# Antibody Fv edits against a stress responsive alpha-beta barrel domain-containing protein from Flavobacteriaceae

Target: MMLHTVVFKLKYEKESPKESQFFNEVSKLSLIPGVLNFKIFRQTSNKNDFDYCLSMKFETIKEYENYNNNPIHVHFVETYWVNYVEKFLELDYESY

Starting Fv, numbered sequentially along each chain: VH: DVQLQESGPSLVKPSQTLSLTCSVTGDSIDNDGWSWIRKFPGNRLEYMGYVFEGRLTYYNPSLKSRISITRDTSKNQYYLDLNSVTTEDTATYYCANVDLEYWGQGTLVTVSA VL: DIVLTQSPATLSVTPGNSVSLSCRASQSINEWLHWYQQKSHESPRLLIKAASTRASGIPSRFSGSGSGTDFTLSINSVETEDFGMYFCQQSYTLPPTFGGGTKLEIK

A model of the two together, with the target as the first chain:
Amino acid sequence: MMLHTVVFKLKYEKESPKESQFFNEVSKLSLIPGVLNFKIFRQTSNKNDFDYCLSMKFETIKEYENYNNNPIHVHFVETYWVNYVEKFLELDYESY
Amino acid sequence: DVQLQESGPSLVKPSQTLSLTCSVTGDSIDNDGWSWIRKFPGNRLEYMGYVFEGRLTYYNPSLKSRISITRDTSKNQYYLDLNSVTTEDTATYYCANVDLEYWGQGTLVTVSA
Amino acid sequence: DIVLTQSPATLSVTPGNSVSLSCRASQSINEWLHWYQQKSHESPRLLIKAASTRASGIPSRFSGSGSGTDFTLSINSVETEDFGMYFCQQSYTLPPTFGGGTKLEIK
């Protein structure tokens, strides 16, 4: 079981139309096979400058690699992620 | 265990709006995305769309602006509205989670004058 | 949209024999093809995900193979409970699409 997370900040104002468009496109990633427990979170800590987190699980590293290469994901990255995200940090975990 | 149940009218007249409800038990609808699928006479299946937390949606381009999928967390339900129906919308309608692993039993909706 | 073509449309078999069902995609979908069973008056049931991985609780007589454009569902030693419709579904691109189905019936 792999927990894949990414924390990020968007170039656009919170609750703007561009932000709403971005998250509507994010939700399409939940359709990619092998994605489990897909969640979108808002930041509540003041200890860092990221505003959001995407969180999902995969049963295996292979399923994560397949997700990463799936055309839904590739299109999302090339069209929305690169253009809308100001900064991000990927945080990937396995059970302790 | 997650269970889904469709409900709504079995007969709708052309040009009206087809409205269906999916009731979810065994989990909160906040924990997944929720889809509608339909099966036409002749066994052709069509993915219609989904709703996710916070009004996030996807609609099959074949349905364009005719479709709306919404949810009500307080009732643990989500809904399909399909506008301006014709006899070609006659089908069995299923609700399912976004991974298409858990399905409702389906409800036949006939569009007829 | 990706078109999935299932063959044969109907497959008649005597219980105890083995069968193979075909699904072909209009373009490569890697391994992102899934198989469903639907018996009369029941909801679809996921059998195989990602071409070859059995879903939880699915008997080992069901297996899947293939990648790219050519996929096969195999049922070893068909049981009477296996008769019904079988659909393939792709999740490689949006919208997800389904094949036209294969009816498995008693010979």

All structures and binding effects here were computed, and none has been tested experimentally.

## CDR loops of VH and VL

The first mutant, VH N31Q+Y50F with VL E31R, was inferior by the score to the starting template. It lengthened an amide, removed a hydroxyl and reversed a charge. Neither design docked reliably, so contacts could not explain the drop.

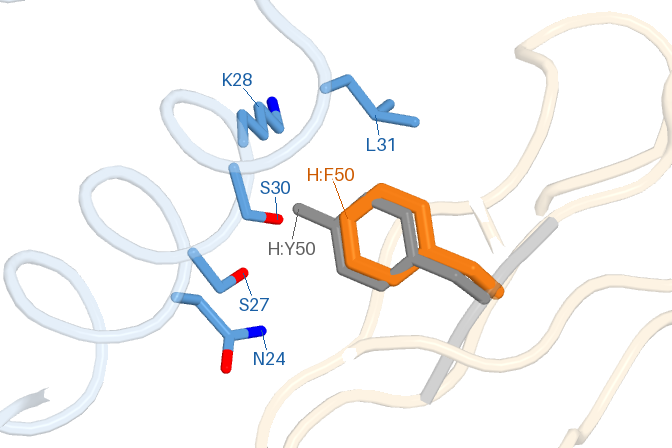
VH Y50F with target Asn24, Ser27, Lys28, Ser30 and Leu31; in close-ups, old side chains are gray, new ones orange and target residues blue. Each close-up shows one of several predicted models, with close polar atoms joined by dashes; the text follows the consensus of the predictions, so the two can differ.

Computed binding went down with VH T57Y and VL W32K+L94F. Two aromatic rings were added and another gave way to a cation, but the binding mode remained uncertain.

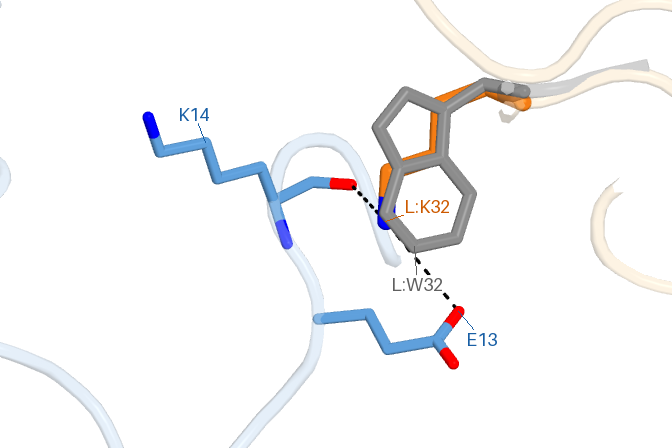
VL W32K with target Glu13 and Lys14, the old binder overlaid on the new pose.

VH D30N+R55Y+L56I also scored as inferior. It removed two charges and moved a side-chain branch, again without a dependable pose to interpret.

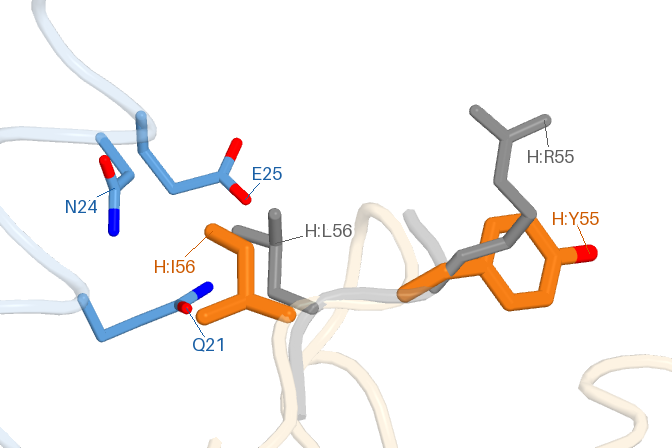
VH R55Y+L56I with target Gln21, Asn24 and Glu25, the old binder overlaid on the new pose.

## CDR-H3 and CDR-L1

With VH D99E and VL E31L, computed binding went down. CDR-H3 kept its negative charge on a longer side chain, CDR-L1 lost one, and the docking stayed unresolved.

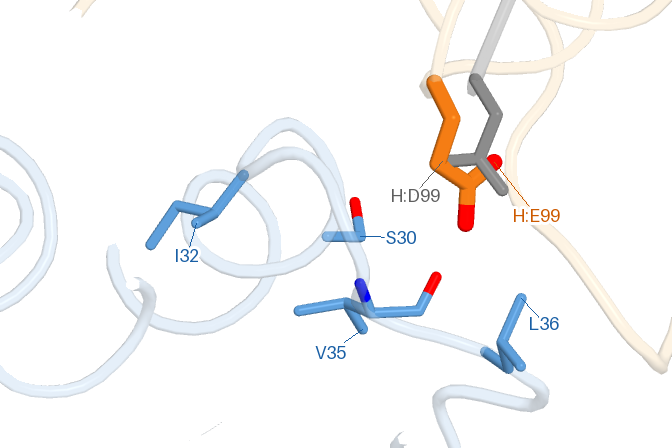
VH D99E with target Ser30, Ile32, Val35 and Leu36.

VH V98N+D99H sent computed binding sharply up and became the template. A credible pose emerged, with both new residues against target Leu31. VH Asn98 hydrogen-bonded to the backbone of target Ser30, and VH His99 to that of target Val35. Both can donate hydrogen bonds, unlike the valine and aspartate side chains, which probably suited exposed carbonyls where the target helix ended. Their separate contributions were unknown.

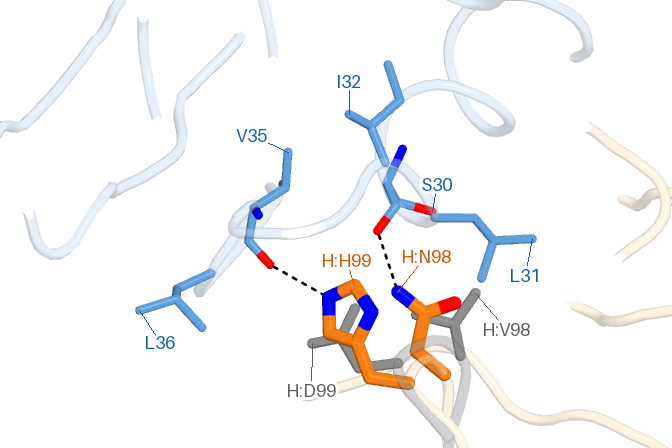
VH V98N+D99H with target Ser30, Leu31, Ile32, Val35 and Leu36.

## CDR-H2 and neighboring loops

The mutant combining VH L56W with VL E31G+W32Y was inferior by the score. VH Leu56 had rested on target Phe23, Asn24 and Ser27, whereas tryptophan reached only the first two. VL Tyr32 kept the old contact with target Pro33, added Asn70, and traded packing against Asn66 for a bond to its backbone. Glycine could not replace the hydrogen bond from VL Glu31 to target Asn66.

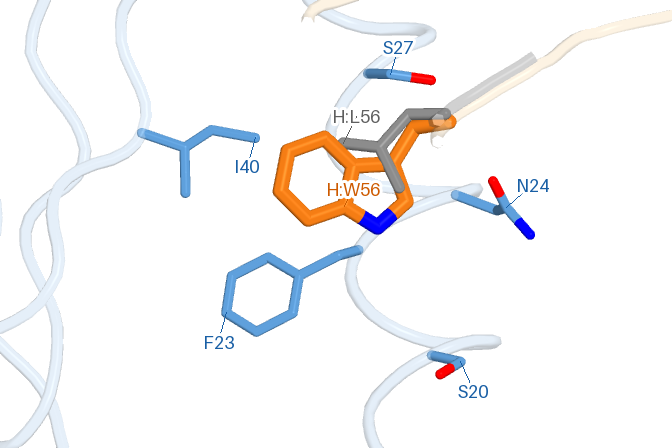
VH L56W with target Ser20, Phe23, Asn24, Ser27 and Ile40.

VH L56W with only VL W32Y likewise lowered computed binding. VH Trp56 now covered all the leucine's partners plus target Ser20, and VL Tyr32 behaved as before. VL Glu31, though retained, still lost its bond to target Asn66, suggesting that the pair disturbed CDR-L1.

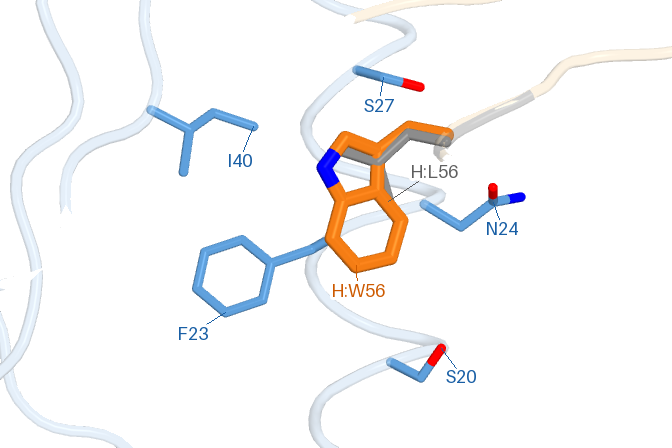
VL W32Y's companion edit, VH L56W, with target Ser20, Phe23, Asn24, Ser27 and Ile40.

Computed binding fell for VH E53M+N98V. VH Met53 packed against target Ile40 instead of bonding to its backbone. VH Val98 still touched target Leu31 but had no polar group for the Ser30 backbone. A backbone bond from VH Asp30 to target Lys39 also vanished, so any of three lost bonds could have mattered.

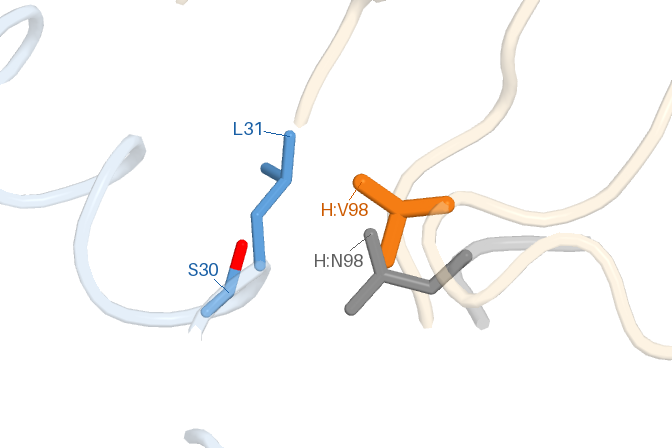
VH N98V with target Ser30 and Leu31.

VH L56S with VL W32N+L94I was far inferior by the score. VH Ser56 gave up the leucine's packing for a bond to the target Phe23 backbone. VL Asn32 kept target Pro33 but left Asn66, which also lost its bond to VL Glu31. VL Ile94 preserved contacts with target Lys28, Leu31 and Ile72, making the two shrunken side chains the likelier cause.

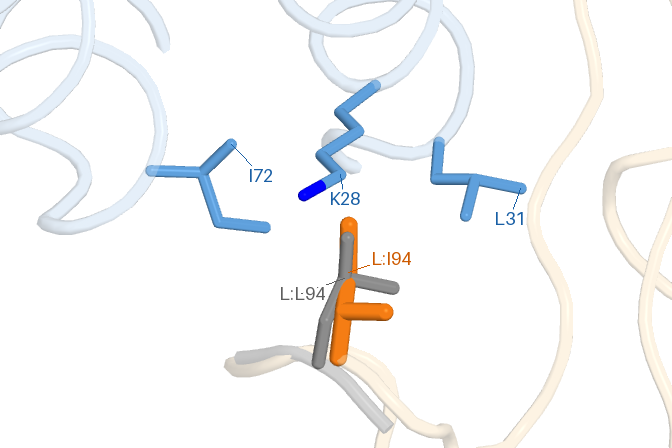
VL L94I with target Lys28, Leu31 and Ile72.

Computed binding went up with VH L56W and VL W32Y+S91Q, and this mutant became the template. VL Ser91 had only grazed target Leu31 and Pro33, while the longer glutamine bonded to the Leu31 backbone. VH Trp56 again extended to target Ser20. VL Tyr32 packed against target Pro33 and Asn66 and bonded to the latter, and VH His99 gained a bond to the target Ser30 backbone. Because the other two edits had scored as inferior without it, S91Q made the difference in this background, perhaps by anchoring CDR-L3.

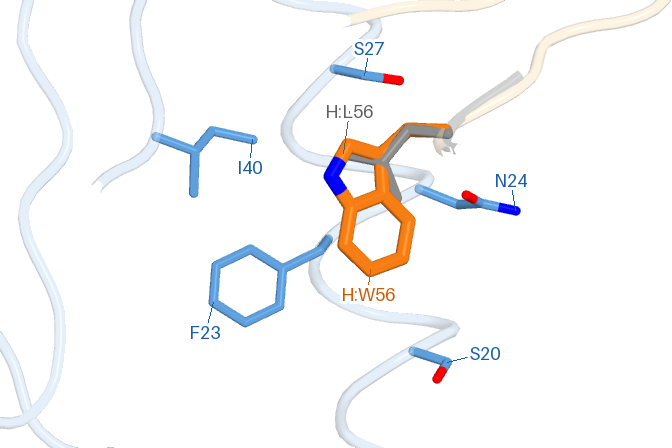
VH L56W with target Ser20, Phe23, Asn24, Ser27 and Ile40.

## CDR-H2, CDR-H3 and CDR-L3

VH F52Y+W56K drove computed binding steeply down. VH Phe52 had sat among target Ser27, Ser30, Phe38 and Ile40; tyrosine bonded to the Phe38 backbone but left Ser27 and Ile40. VH Lys56 exchanged target Ser20 for Ile40, and VH Glu53 lost its bond to the Ile40 backbone. An added hydroxyl and charge may have been costly to bury on this partly hydrophobic patch.

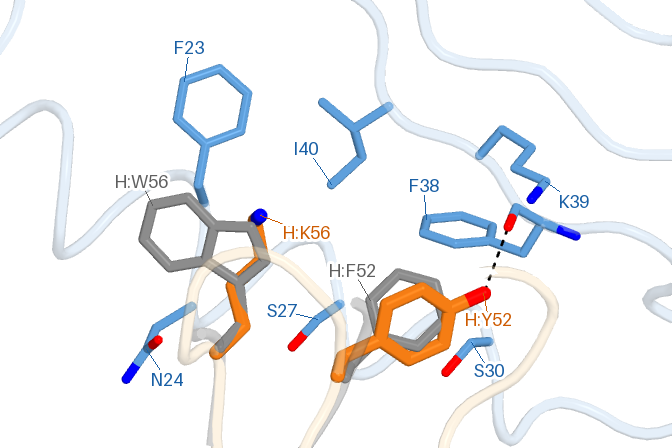
VH F52Y+W56K with target Phe23, Asn24, Ser27, Ser30, Phe38, Lys39 and Ile40.

The score rated VH Y50L with VL Y92V+T93M far inferior. VH Tyr50 had bonded to the target Ser27 side chain and the Ser27 and Lys28 backbones, while packing against Ser27 and Leu31. Leucine kept only Leu31. VL Val92 lost both packing and a backbone bond with target Asn70, though it and VL Met93 still met Pro71. VH Trp56 and His99 also shed contacts, and gains around target Asn37, Phe38 and Ile40 apparently did not offset these losses.

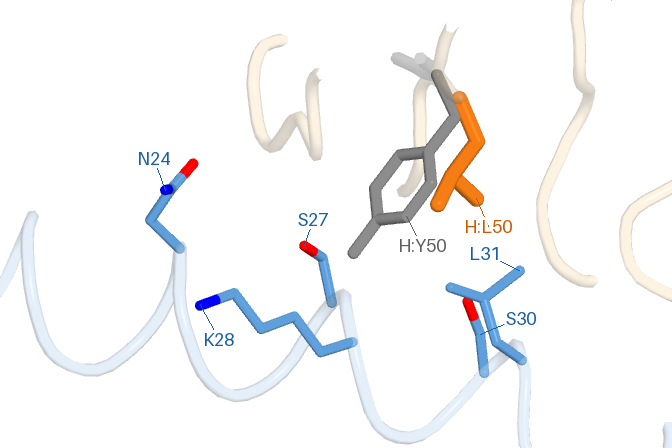
VH Y50L with target Asn24, Ser27, Lys28, Ser30 and Leu31.

VH E53L with VL A55V+Y92W was superior by the score and became the template. VH Leu53 swapped the bond to the target Ile40 backbone for packing against Lys39 and Ile40, although VH Phe52 left Ile40. The larger ring of VL Trp92 retained the tyrosine's contacts with target Asn70 and Pro71 and reached Asn66, to which VL Asn30 now bonded. VL position 55 made no lasting contact before or after. Broader packing plausibly helped, but no edit was isolated.

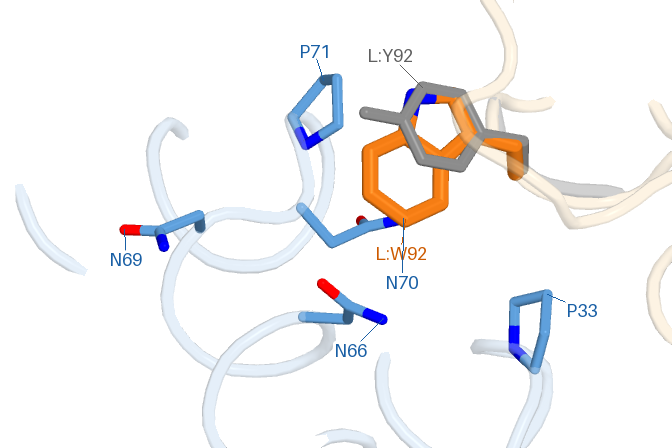
VL Y92W with target Pro33, Asn66, Asn69, Asn70 and Pro71.

Computed binding dropped heavily with VH L53I+H99T. VH Ile53 held target Ile40 but lost Lys39. VH Thr99, probably too short, kept neither the histidine's bonds to the target Ser30 and Val35 backbones nor its packing against Leu31. VH Asn98 also lost its bond to target Ser30.

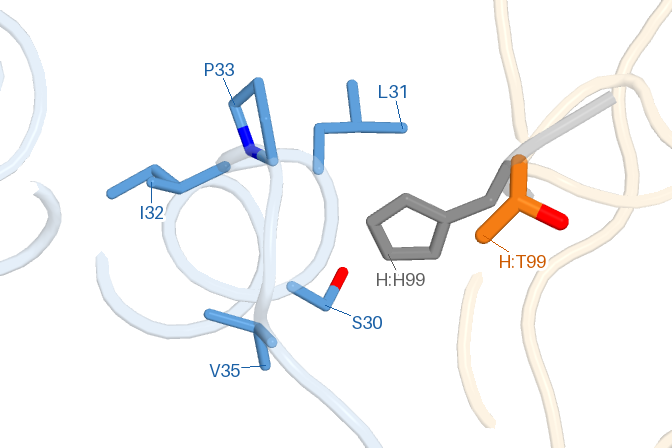
VH H99T with target Ser30, Leu31, Ile32, Pro33 and Val35.

VH Y50E+L53E with VL T93W proved far inferior by the score. VH Glu50 kept target Leu31 and bonded to Ser30, but abandoned Ser27 and Lys28, while VH Asn98 lost its Ser30 bond. VH Glu53 formed a salt bridge with target Lys39 but left Ile40, and VL Trp93 touched only Pro71, as threonine had. New VH contacts with target Phe38, Lys39 and Ile40 seemingly could not make up for the missing tyrosine.

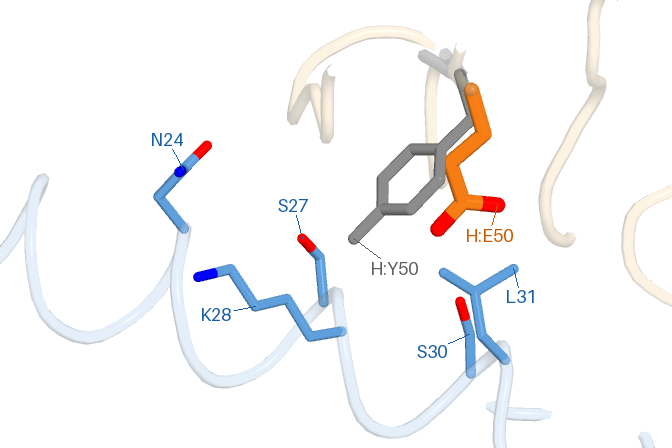
VH Y50E with target Asn24, Ser27, Lys28, Ser30 and Leu31.

## The whole interface

The best design carried VH E53L+L56W+V98N+D99H and VL W32Y+A55V+S91Q+Y92W. It had a confidently modeled interface and was far superior to the start by the score.

Final Fv: VH: DVQLQESGPSLVKPSQTLSLTCSVTGDSIDNDGWSWIRKFPGNRLEYMGYVFLGRWTYYNPSLKSRISITRDTSKNQYYLDLNSVTTEDTATYYCANNHLEYWGQGTLVTVSA VL: DIVLTQSPATLSVTPGNSVSLSCRASQSINEYLHWYQQKSHESPRLLIKAASTRVSGIPSRFSGSGSGTDFTLSINSVETEDFGMYFCQQQWTLPPTFGGGTKLEIK

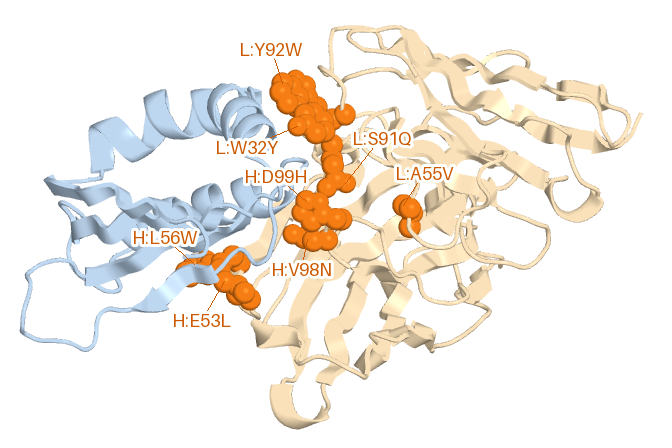
The final complex, with the target pale blue, the binder pale orange and side chains that differ from the start as orange spheres.

The predictions favored hydrogen-bond donors that could reach the target around Ser30, Leu31 and Val35: VH Asn98, VH His99 and VL Gln91. Along the adjoining helix and strand, they favored VH Tyr50 bonding to target Ser27 and Lys28, with hydrophobic packing from VH Phe52, Leu53 and Trp56. Aromatic VL Tyr32 and Trp92 covered target Pro33, Asn66, Asn70 and Pro71, with Tyr32 and VH Trp56 favored only alongside VL Gln91.

On the evidence of combined edits, the predictions argued against replacing VH Tyr50 or His99, shrinking VL 32 or 92, and putting small or charged residues at VH 56. An extra hydrogen bond or salt bridge did not rescue computed binding when established contacts were lost with it.